# Nanobody substitutions against Halomonas FlhE

The target was protein FlhE from Halomonas.

Target sequence: MKLRTALALVGMLVAADAHATGSWSQQVPGPLLTSPGRTVETLLSPPDAASLSGQLVTRVRWRFDHDSAPGGFEGSLCHQEACVEVIHPFGWTDALYGKPADRSLHFRFRRLSPQGPPIKIRYLQVIVDYR

Starting nanobody, numbered sequentially along the chain: QVQLQESGGGTVQPGGSLKLSCSAAPEDVLRDYISGWFRQAPGQEREFVAGISGGDDNTYYADSVKGRFTISRDNAMNAVYLQMNSVKAEDTAVYYCAALEDNRDDGLPFFTEYWGQGTQVTVSS

In silico complex, binder last:
């Protein structure tokens, strides 16, 4: 439709998937990362999973903040066993395309170094676009 | 209502330096927002380059630019910068500034993404 004719507009990609029929979103308090090497998992569930039966993920978008993290941490965003790396405080992925949209997502965070204070992840948010 | 504007793009020789700027109106939009730079080369997907968190100004870099680029924020100027050093041919792209606003309305997406129009960086000998 109009998106194909918009190729003359440099084919810009927006973070939201223009082909999705809907989205759900969730915000949770983020975890506190205290022990280096220990994976901390945080679940984000769709607000109304029953309404999403048969719907499929097209894109997942995320956003969070954190306190100073001089020693660093790593994160991943998982749908069941399918995980993608999360290396920055906001982004998106198409790697979960086609997975059931009515399932929870979970972040896995791991502090990399004992240096500095515990790392508080804040305002952990996802938006799941689906069809 | 947020308007982001990139500037500072242009042509630079390999090994050279360039500084990109992103400004916003109204003035206080970038102060504590998560902000960042993305780039898109012809025929490629837009990719993350560098980001800066709200509050504590933690910084993040794609592996391909780590050690060469520096992101910073000046809250008094309501601006975010990308200092590009030791540029390479593969850094040629349109560079976009982005910022995230937290929405306060329940039942809506919890954040809104704002994007600038982009500024071209060309690394050529």
């Amino acid at each position: 439709m109009k998106l194909r004719t918009a190729l003359a507009l440099v084919g810009m990609l927006v973070a939201a998937d223009a082909h999705a029929t809907g989205s759900w979103s969730q915000q949770v308090p983020g975890p506190l990362l205290t022990s280096p090497g220990r994976t901390v998992e945080t679940l984000l569930s769709p607000p109304d999973a029953a309404s999403l039966s048969g719907q499929l993920v097209t894109r997942v978008r995320w956003r969070f903040d954190h306190d100073s993290a001089p020693g660093g941490f790593e994160g991943s965003l998982c749908h069941q066993e399918a995980c993608v790396e999360v290396i920055h405080p906001f982004g998106w992925t198409d790697a979960l395309y086609g997975k059931p949209a009515d399932r929870s997502l979970h972040f896995r965070f791991r502090r990399l170094s004992p240096q500095g204070p515990p790392i508080k992840i804040r305002y952990l948010q996802v938006i799941v676009d689906y069809r | 209502q947020v308007q982001l504007q990139e500037s500072g793009g242009g042509t630079v020789q390999p090994g050279g330096s360039l500084k990109l700027s992103c400004s916003a109106a109204p003035e206080d939009v970038l102060r504590d927002y998560i902000s960042g730079w993305f780039r898109q080369a012809p025929g490629q997907e837009r990719e993350f380059v560098a980001g800066i968190s709200g509050g504590d100004d933690n910084t993040y870099y794609a592996d391909s630019v780590k050690g060469r680029f520096t992101i910073s924020r000046d809250n008094a100027m309501n601006a975010v910068y990308l200092q590009m050093n030791s540029v390479k041919a593969e850094d040629t792209a349109v560079y976009y500034c982005a910022a995230l606003e937290d929405n306060r309305d329940d039942g809506l997406p919890f954040f809104t993404e704002y994007w600038g129009q982009g500024t071209q960086v060309t690394v050529s000998s």

Every structure and outcome here came from computational prediction, and binding was never measured.

## Step 1: G54Y/P109L

G54Y/P109L ranked worse than the starting nanobody, which remained the reference. The binder's Gly54, in CDR2, had grazed target Asp65, while Pro109, in CDR3, had packed against target Ile127. Both substitutions added bulk and changed backbone flexibility, but the variant could not be placed reliably, so their effects stayed unclear.

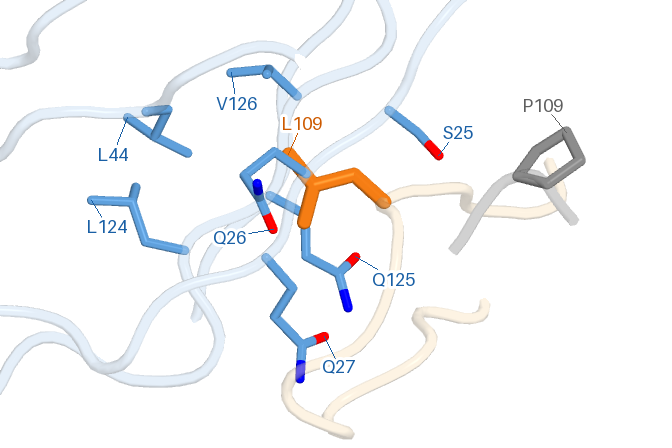
P109L overlaid on the earlier pose near target Ser25, Gln27 and Gln125, with the old side chain gray, the new one orange and target residues blue. The close-ups each come from a single predicted structure, whose polar contacts are dashed; only those that persist from model to model count as bonds in the text.

## Step 2: G36K

G36K was predicted to diminish binding greatly and was dropped. The binder's Gly36, in CDR1, had lain just within reach of target Phe90. No dependable pose emerged, but a long, charged lysine plausibly lacked room beside that ring.

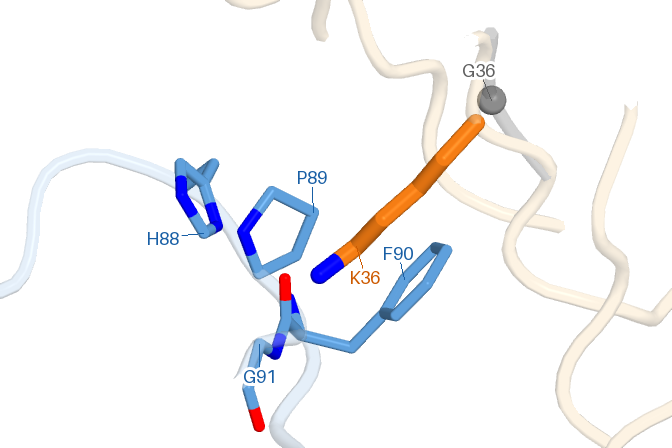
G36K overlaid on the earlier pose beside target Pro89 and Phe90.

## Step 3: N58L/L100F

N58L/L100F ranked worse, leaving the reference unchanged. In the binder, Asn58 of CDR2 had hydrogen-bonded to target His66, and Leu100 of CDR3 had rested on target Arg63 and Phe90. One substitution removed a polar amide and the other enlarged a packing residue. With the pose uncertain, either could have been responsible.

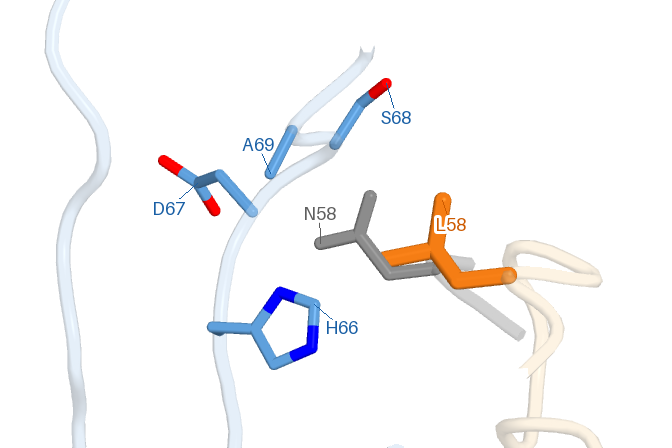
N58L near target His66, Asp67 and Ser68.

## Step 4: F111P

F111P was predicted to diminish binding and was not kept. The binder's Phe111, in CDR3, had covered target Arg61, Trp62, Arg63, Gln125 and Ile127. The variant had no reliable pose, but proline probably could not replace a broad aromatic ring across these strands.

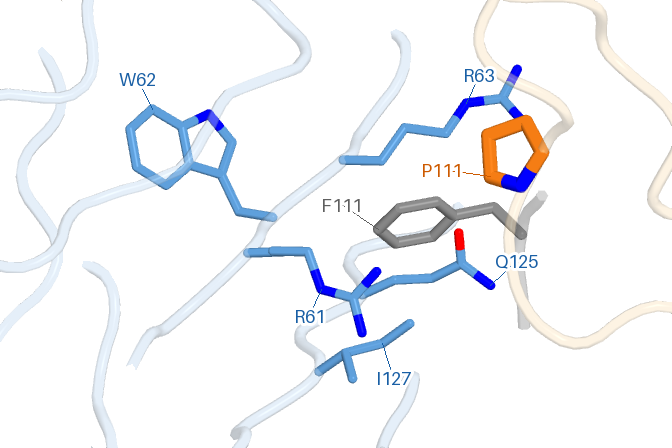
F111P beside target Arg61, Trp62, Arg63, Gln125 and Ile127.

## Step 5: D56G

D56G left the ranking essentially unchanged, so the reference stood. The binder's Asp56, in CDR2, had hydrogen-bonded to the backbone of target Ser68 while lying near the like-charged Asp67. The pose shifted, and glycine made no consistent contact. Losing a bond and relieving a repulsion may have cancelled out.

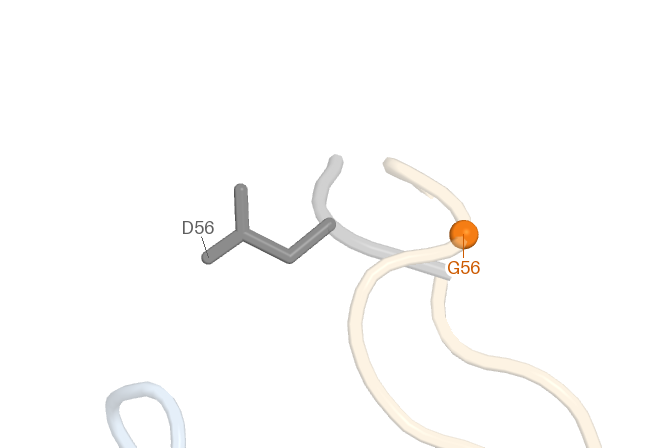
D56G with the old binder overlaid on the new pose and no target residue close enough to draw.

## Step 6: P109N/F110Y

The pair P109N/F110Y ranked worse and was discarded. In CDR3, Pro109 had contacted target Ile127, and Phe110 had lain over target Ser25, Gln26, Gln27 and Gln125. Asparagine removed a backbone restraint and tyrosine added a hydroxyl, but the prediction gave no trustworthy arrangement in which to judge either.

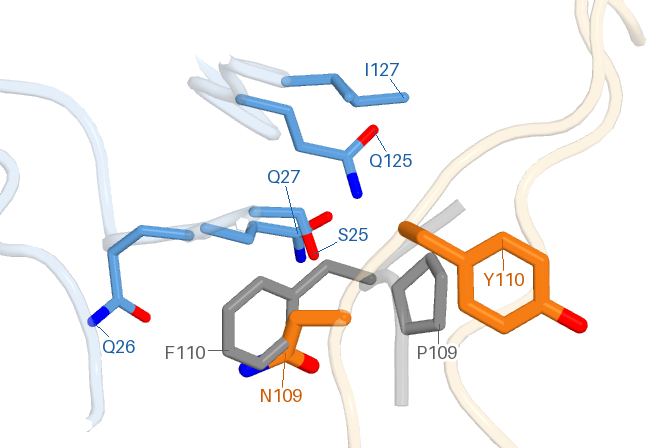
P109N/F110Y near target Ser25, Gln27, Gln125 and Ile127.

## Step 7: G36N

With G36N, predicted binding diminished sharply, and the binder kept Gly36. No clear pose was found. Since asparagine is neutral and shorter than lysine, crowding near target Phe90 explained both results better than charge did.

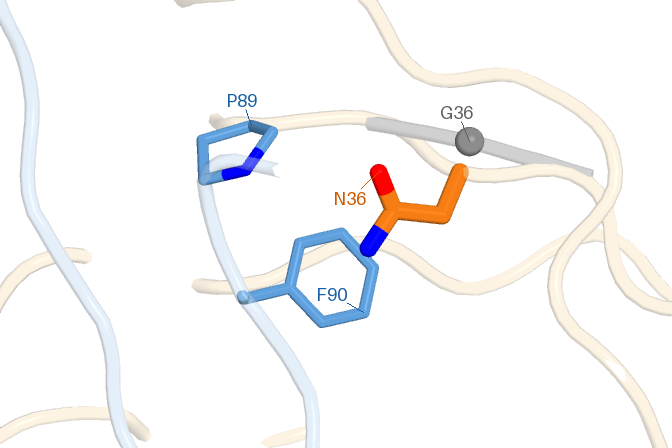
G36N overlaid on the earlier pose beside target Pro89 and Phe90.

## Step 8: L100F/P109A

L100F/P109A ranked below the reference and was set aside. In a shifted pose, the binder's Phe100 retained target Phe90 but lost Arg63, while Ala109 gave up Ile127 and only brushed Ser25. Framework Phe48 gained packing on target Ile87, and binder Asp56 left target Asp67, but these changes apparently did not offset the poorer CDR3 packing.

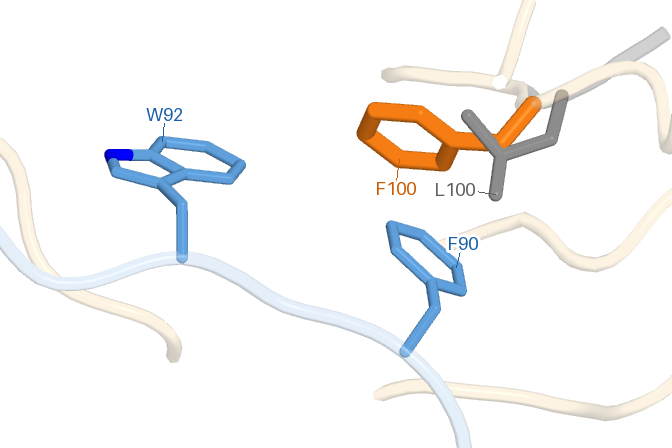
L100F near target Phe90 and Trp92, with the old binder overlaid on the new pose.

## Step 9: L30V/I34M

L30V/I34M was predicted to boost binding and became the reference. Both positions lay in CDR1, where neither Leu30 nor Val30 made lasting target contact. Met34, like isoleucine, packed on target Pro89 and Phe90, but reached Asp65 instead of Arg63.

As the pose shifted, binder Tyr60 gained a hydrogen bond to the backbone of target His66, Phe48 met target Pro89, and Asp56 escaped target Asp67. Packing of binder Phe38 on target Trp92 and of Asn58 on His66 was lost. Flexible methionine may have fitted better, though its effect was not isolated.

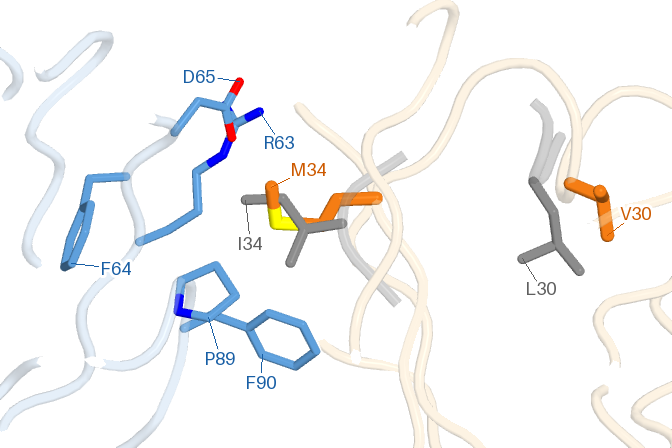
L30V/I34M with target Arg63, Asp65, Pro89 and Phe90.

## Step 10: Y60Q/F111H

Y60Q/F111H ranked far worse and was not adopted. The binder's Tyr60, in CDR2, had packed on target His66 and Pro89 and bonded to the His66 backbone, while Phe111 had spanned the strands around target Arg61 and Gln125. Smaller, more polar replacements probably weakened one or both patches, although no reliable pose showed how.

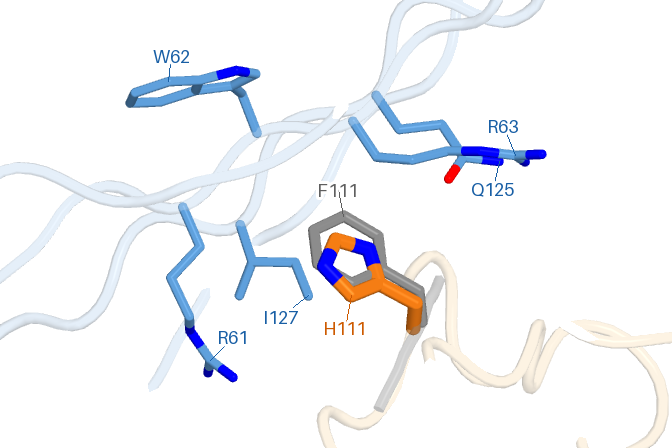
F111H overlaid on the earlier pose beside target Arg61, Trp62, Arg63, Gln125 and Ile127.

## Step 11: F110Y

On its own, F110Y ranked better and was carried forward. The binder's Phe110 had lain on target Ser25, Gln26 and Gln27. In a shifted pose, Tyr110 hydrogen-bonded to target Arg61 and packed on Ile127. Its neighbor Pro109 moved from Ile127 to Gln27 and gained a backbone hydrogen bond to Ser25.

The hydroxyl seemed to give the ring a polar anchor. This cast suspicion on P109N in step 6, although the reference had since changed.

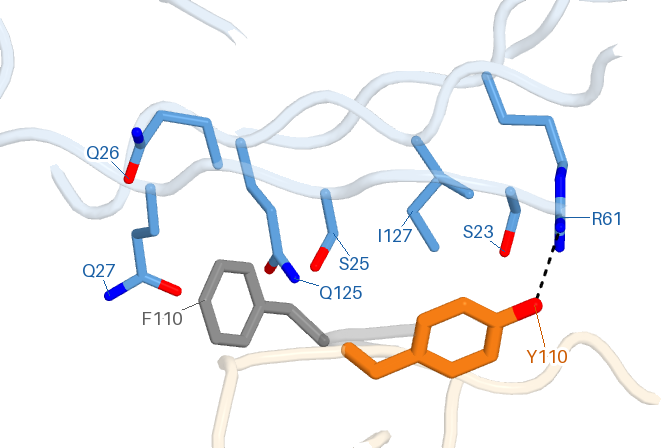
F110Y among target Ser25, Gln27, Arg61 and Ile127.

## Step 12: G36S/Y60Q

A large drop in predicted binding followed G36S/Y60Q, and neither was retained. Serine added a side chain where binder Gly36 approached target Phe90, and glutamine removed the Tyr60 ring from target His66 and Pro89. The pose was unresolved, so crowding and lost packing were both possible.

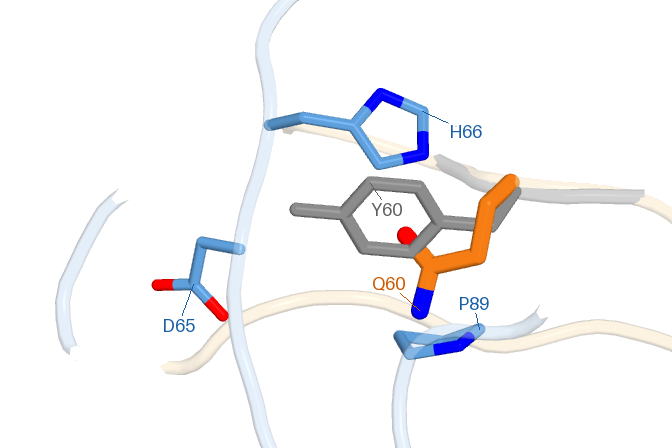
Y60Q overlaid on the earlier pose near target Asp65, His66 and Pro89.

## Step 13: Y60V/P109Q

Y60V/P109Q ranked far below the reference, which stayed. Valine lacked the reach and hydroxyl that binder Tyr60 had offered target His66. Glutamine may have loosened CDR3 where Pro109 had packed on target Gln27 and formed backbone hydrogen bonds to Ser25 and Gln125. No dependable pose separated these explanations.

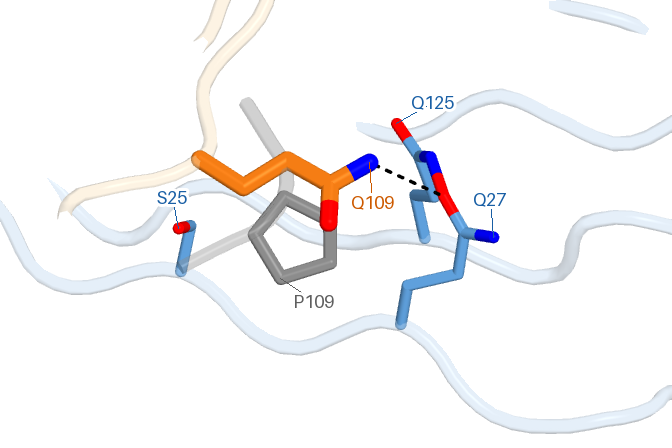
P109Q near target Ser25, Gln27 and Gln125.

## Step 14: Y110G/E113I

Y110G/E113I, both in CDR3, was predicted to diminish binding and was dropped. The pose shifted, and Gly110 made a backbone hydrogen bond to target Gln125 in place of tyrosine's contacts with Arg61 and Ile127. Ile113 packed on target Phe90, whereas glutamate had only skimmed Arg61 and Gly91. The new contacts apparently did not repay what was lost.

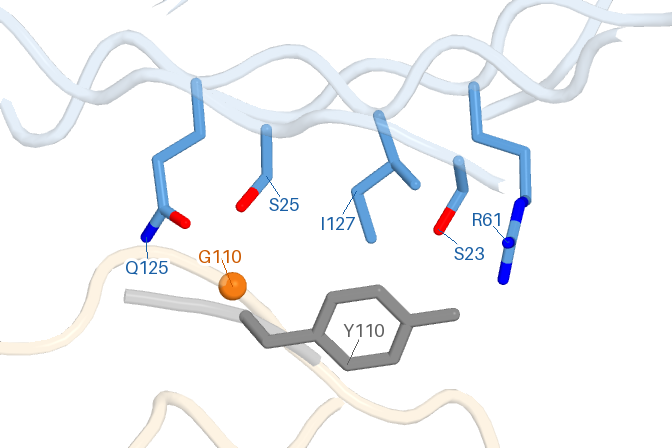
Y110G near target Arg61, Gln125 and Ile127.

## Step 15: S53T/Y110W

S53T/Y110W ranked far worse, and the reference was kept. In CDR2, Thr53 grazed target Asp65 just as serine had. Trp110 spread over target Ser25, Gln26, Gln27 and Ile127 without tyrosine's bond to Arg61, and in the shifted pose binder Pro109 lost its bond to Ser25. Those hydrogen bonds may have mattered more than ring size, though threonine could also have contributed.

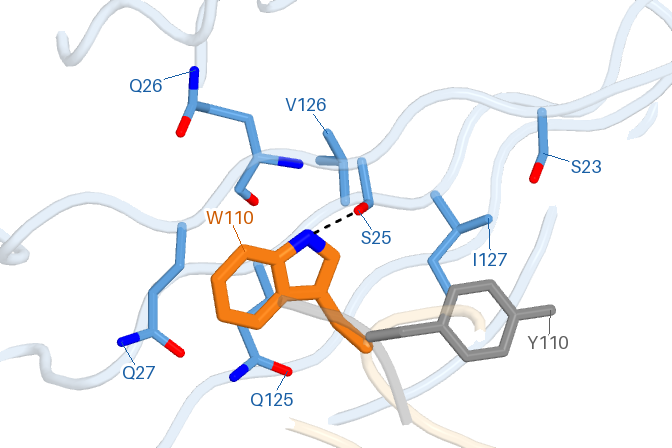
Y110W beside target Ser25, Gln26, Gln27 and Ile127.

## Step 16: S53T/P109K

Predicted binding diminished greatly with S53T/P109K, which was discarded. Threonine added a methyl group near target Asp65, and lysine replaced the rigid proline that had rested on target Gln27. The variant had no credible pose, and neither substitution was tested alone.

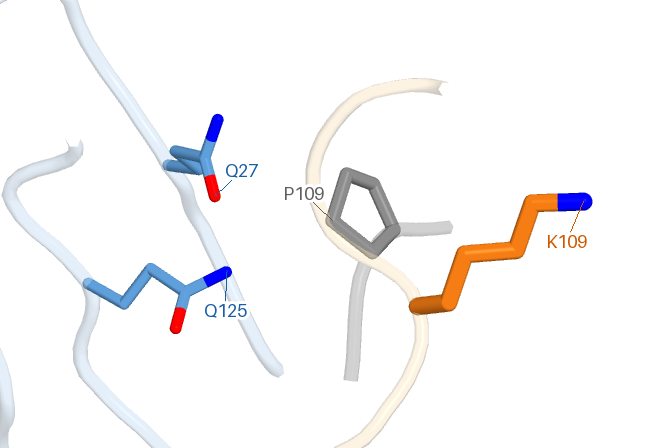
P109K near target Gln27 and Gln125.

## Step 17: D105R/L108I

D105R/L108I was predicted to boost binding and became the reference. In CDR3, Asp105 had scarcely reached target Ser23, whereas the longer Arg105 hydrogen-bonded to both its side chain and its backbone. Ile108 packed on target Pro47, which leucine had only brushed along with Ser25. Binder Glu113 also gained a salt bridge to target Arg61. The pair seemed to turn marginal contacts into firm ones.

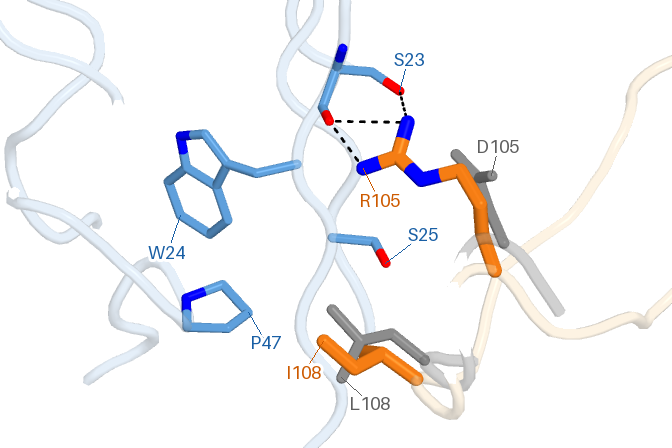
D105R/L108I with target Ser23, Trp24, Ser25 and Pro47.

## Step 18: I108R/P109L

I108R/P109L ranked worse and was not retained. The binder's Arg108 still packed on target Pro47, and Leu109 kept the contacts with Ser25 and Gln27. However, the backbone hydrogen bond from position 109 to target Gln125 disappeared, as did the bridge between binder Glu113 and target Arg61. Losing proline's rigidity or adding a positive charge may have unsettled the loop.

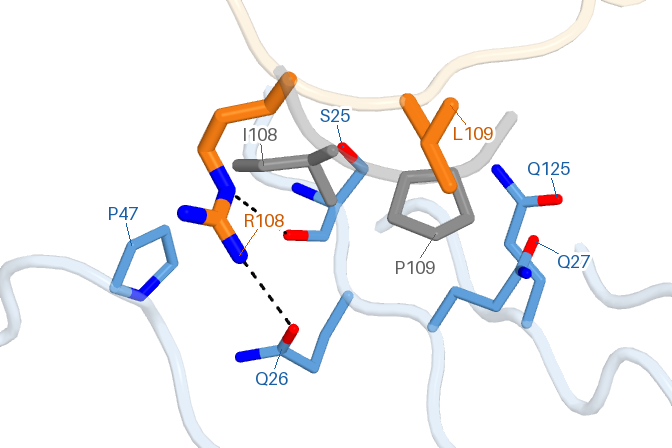
I108R/P109L near target Ser25, Gln27, Pro47 and Gln125.

## The design carrying L30V/I34M/D105R/L108I/F110Y

The best design came from step 17 and ranked far better than the start, with a confidently predicted interface.

Final sequence: QVQLQESGGGTVQPGGSLKLSCSAAPEDVVRDYMSGWFRQAPGQEREFVAGISGGDDNTYYADSVKGRFTISRDNAMNAVYLQMNSVKAEDTAVYYCAALEDNRRDGIPYFTEYWGQGTQVTVSS

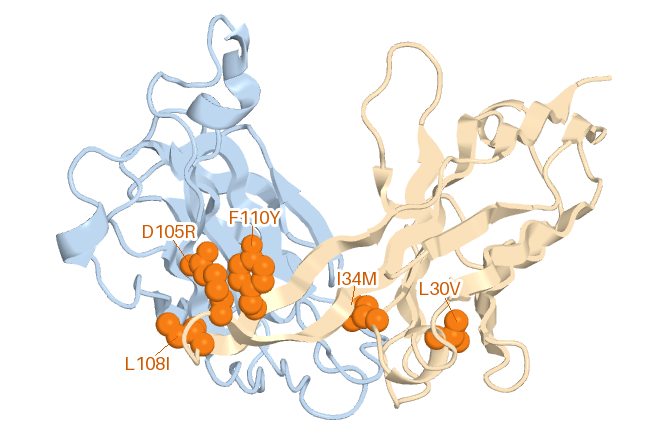
The final complex, with the target pale blue, the binder pale orange and side chains that differ from the start as orange spheres.

## What the predictions favored against FlhE

Along the target's strands, the predictions favored aromatic residues in CDR3: Phe111 across target Arg61, Trp62, Arg63, Gln125 and Ile127, and Tyr110 bonding to Arg61. The binder's acidic Asp102 and Glu113 paired with target Arg63 and Arg61, respectively. Rigid Pro109 presented its backbone to target Ser25 and Gln125, long, polar Arg105 reached Ser23, and hydrophobic Ile108 covered Pro47.

Around target Phe90 and Trp92, the favored surface was largely hydrophobic, built from binder Met34, Phe38, Leu100 and Trp115, with glycine leaving room at position 36. The binder's aromatic Phe48 met target His88, and Tyr60 met His66 and Pro89. Binder Asp56 ended up bridging to target Arg122 while near the like-charged Asp65, but had seemed dispensable earlier.

The clearest things to avoid were a large or medium side chain at binder position 36 and proline at 111. Variants replacing Ser53, Tyr60, Leu100, Pro109 or Tyr110 also consistently ranked worse, but always carried a second substitution, making those warnings less certain.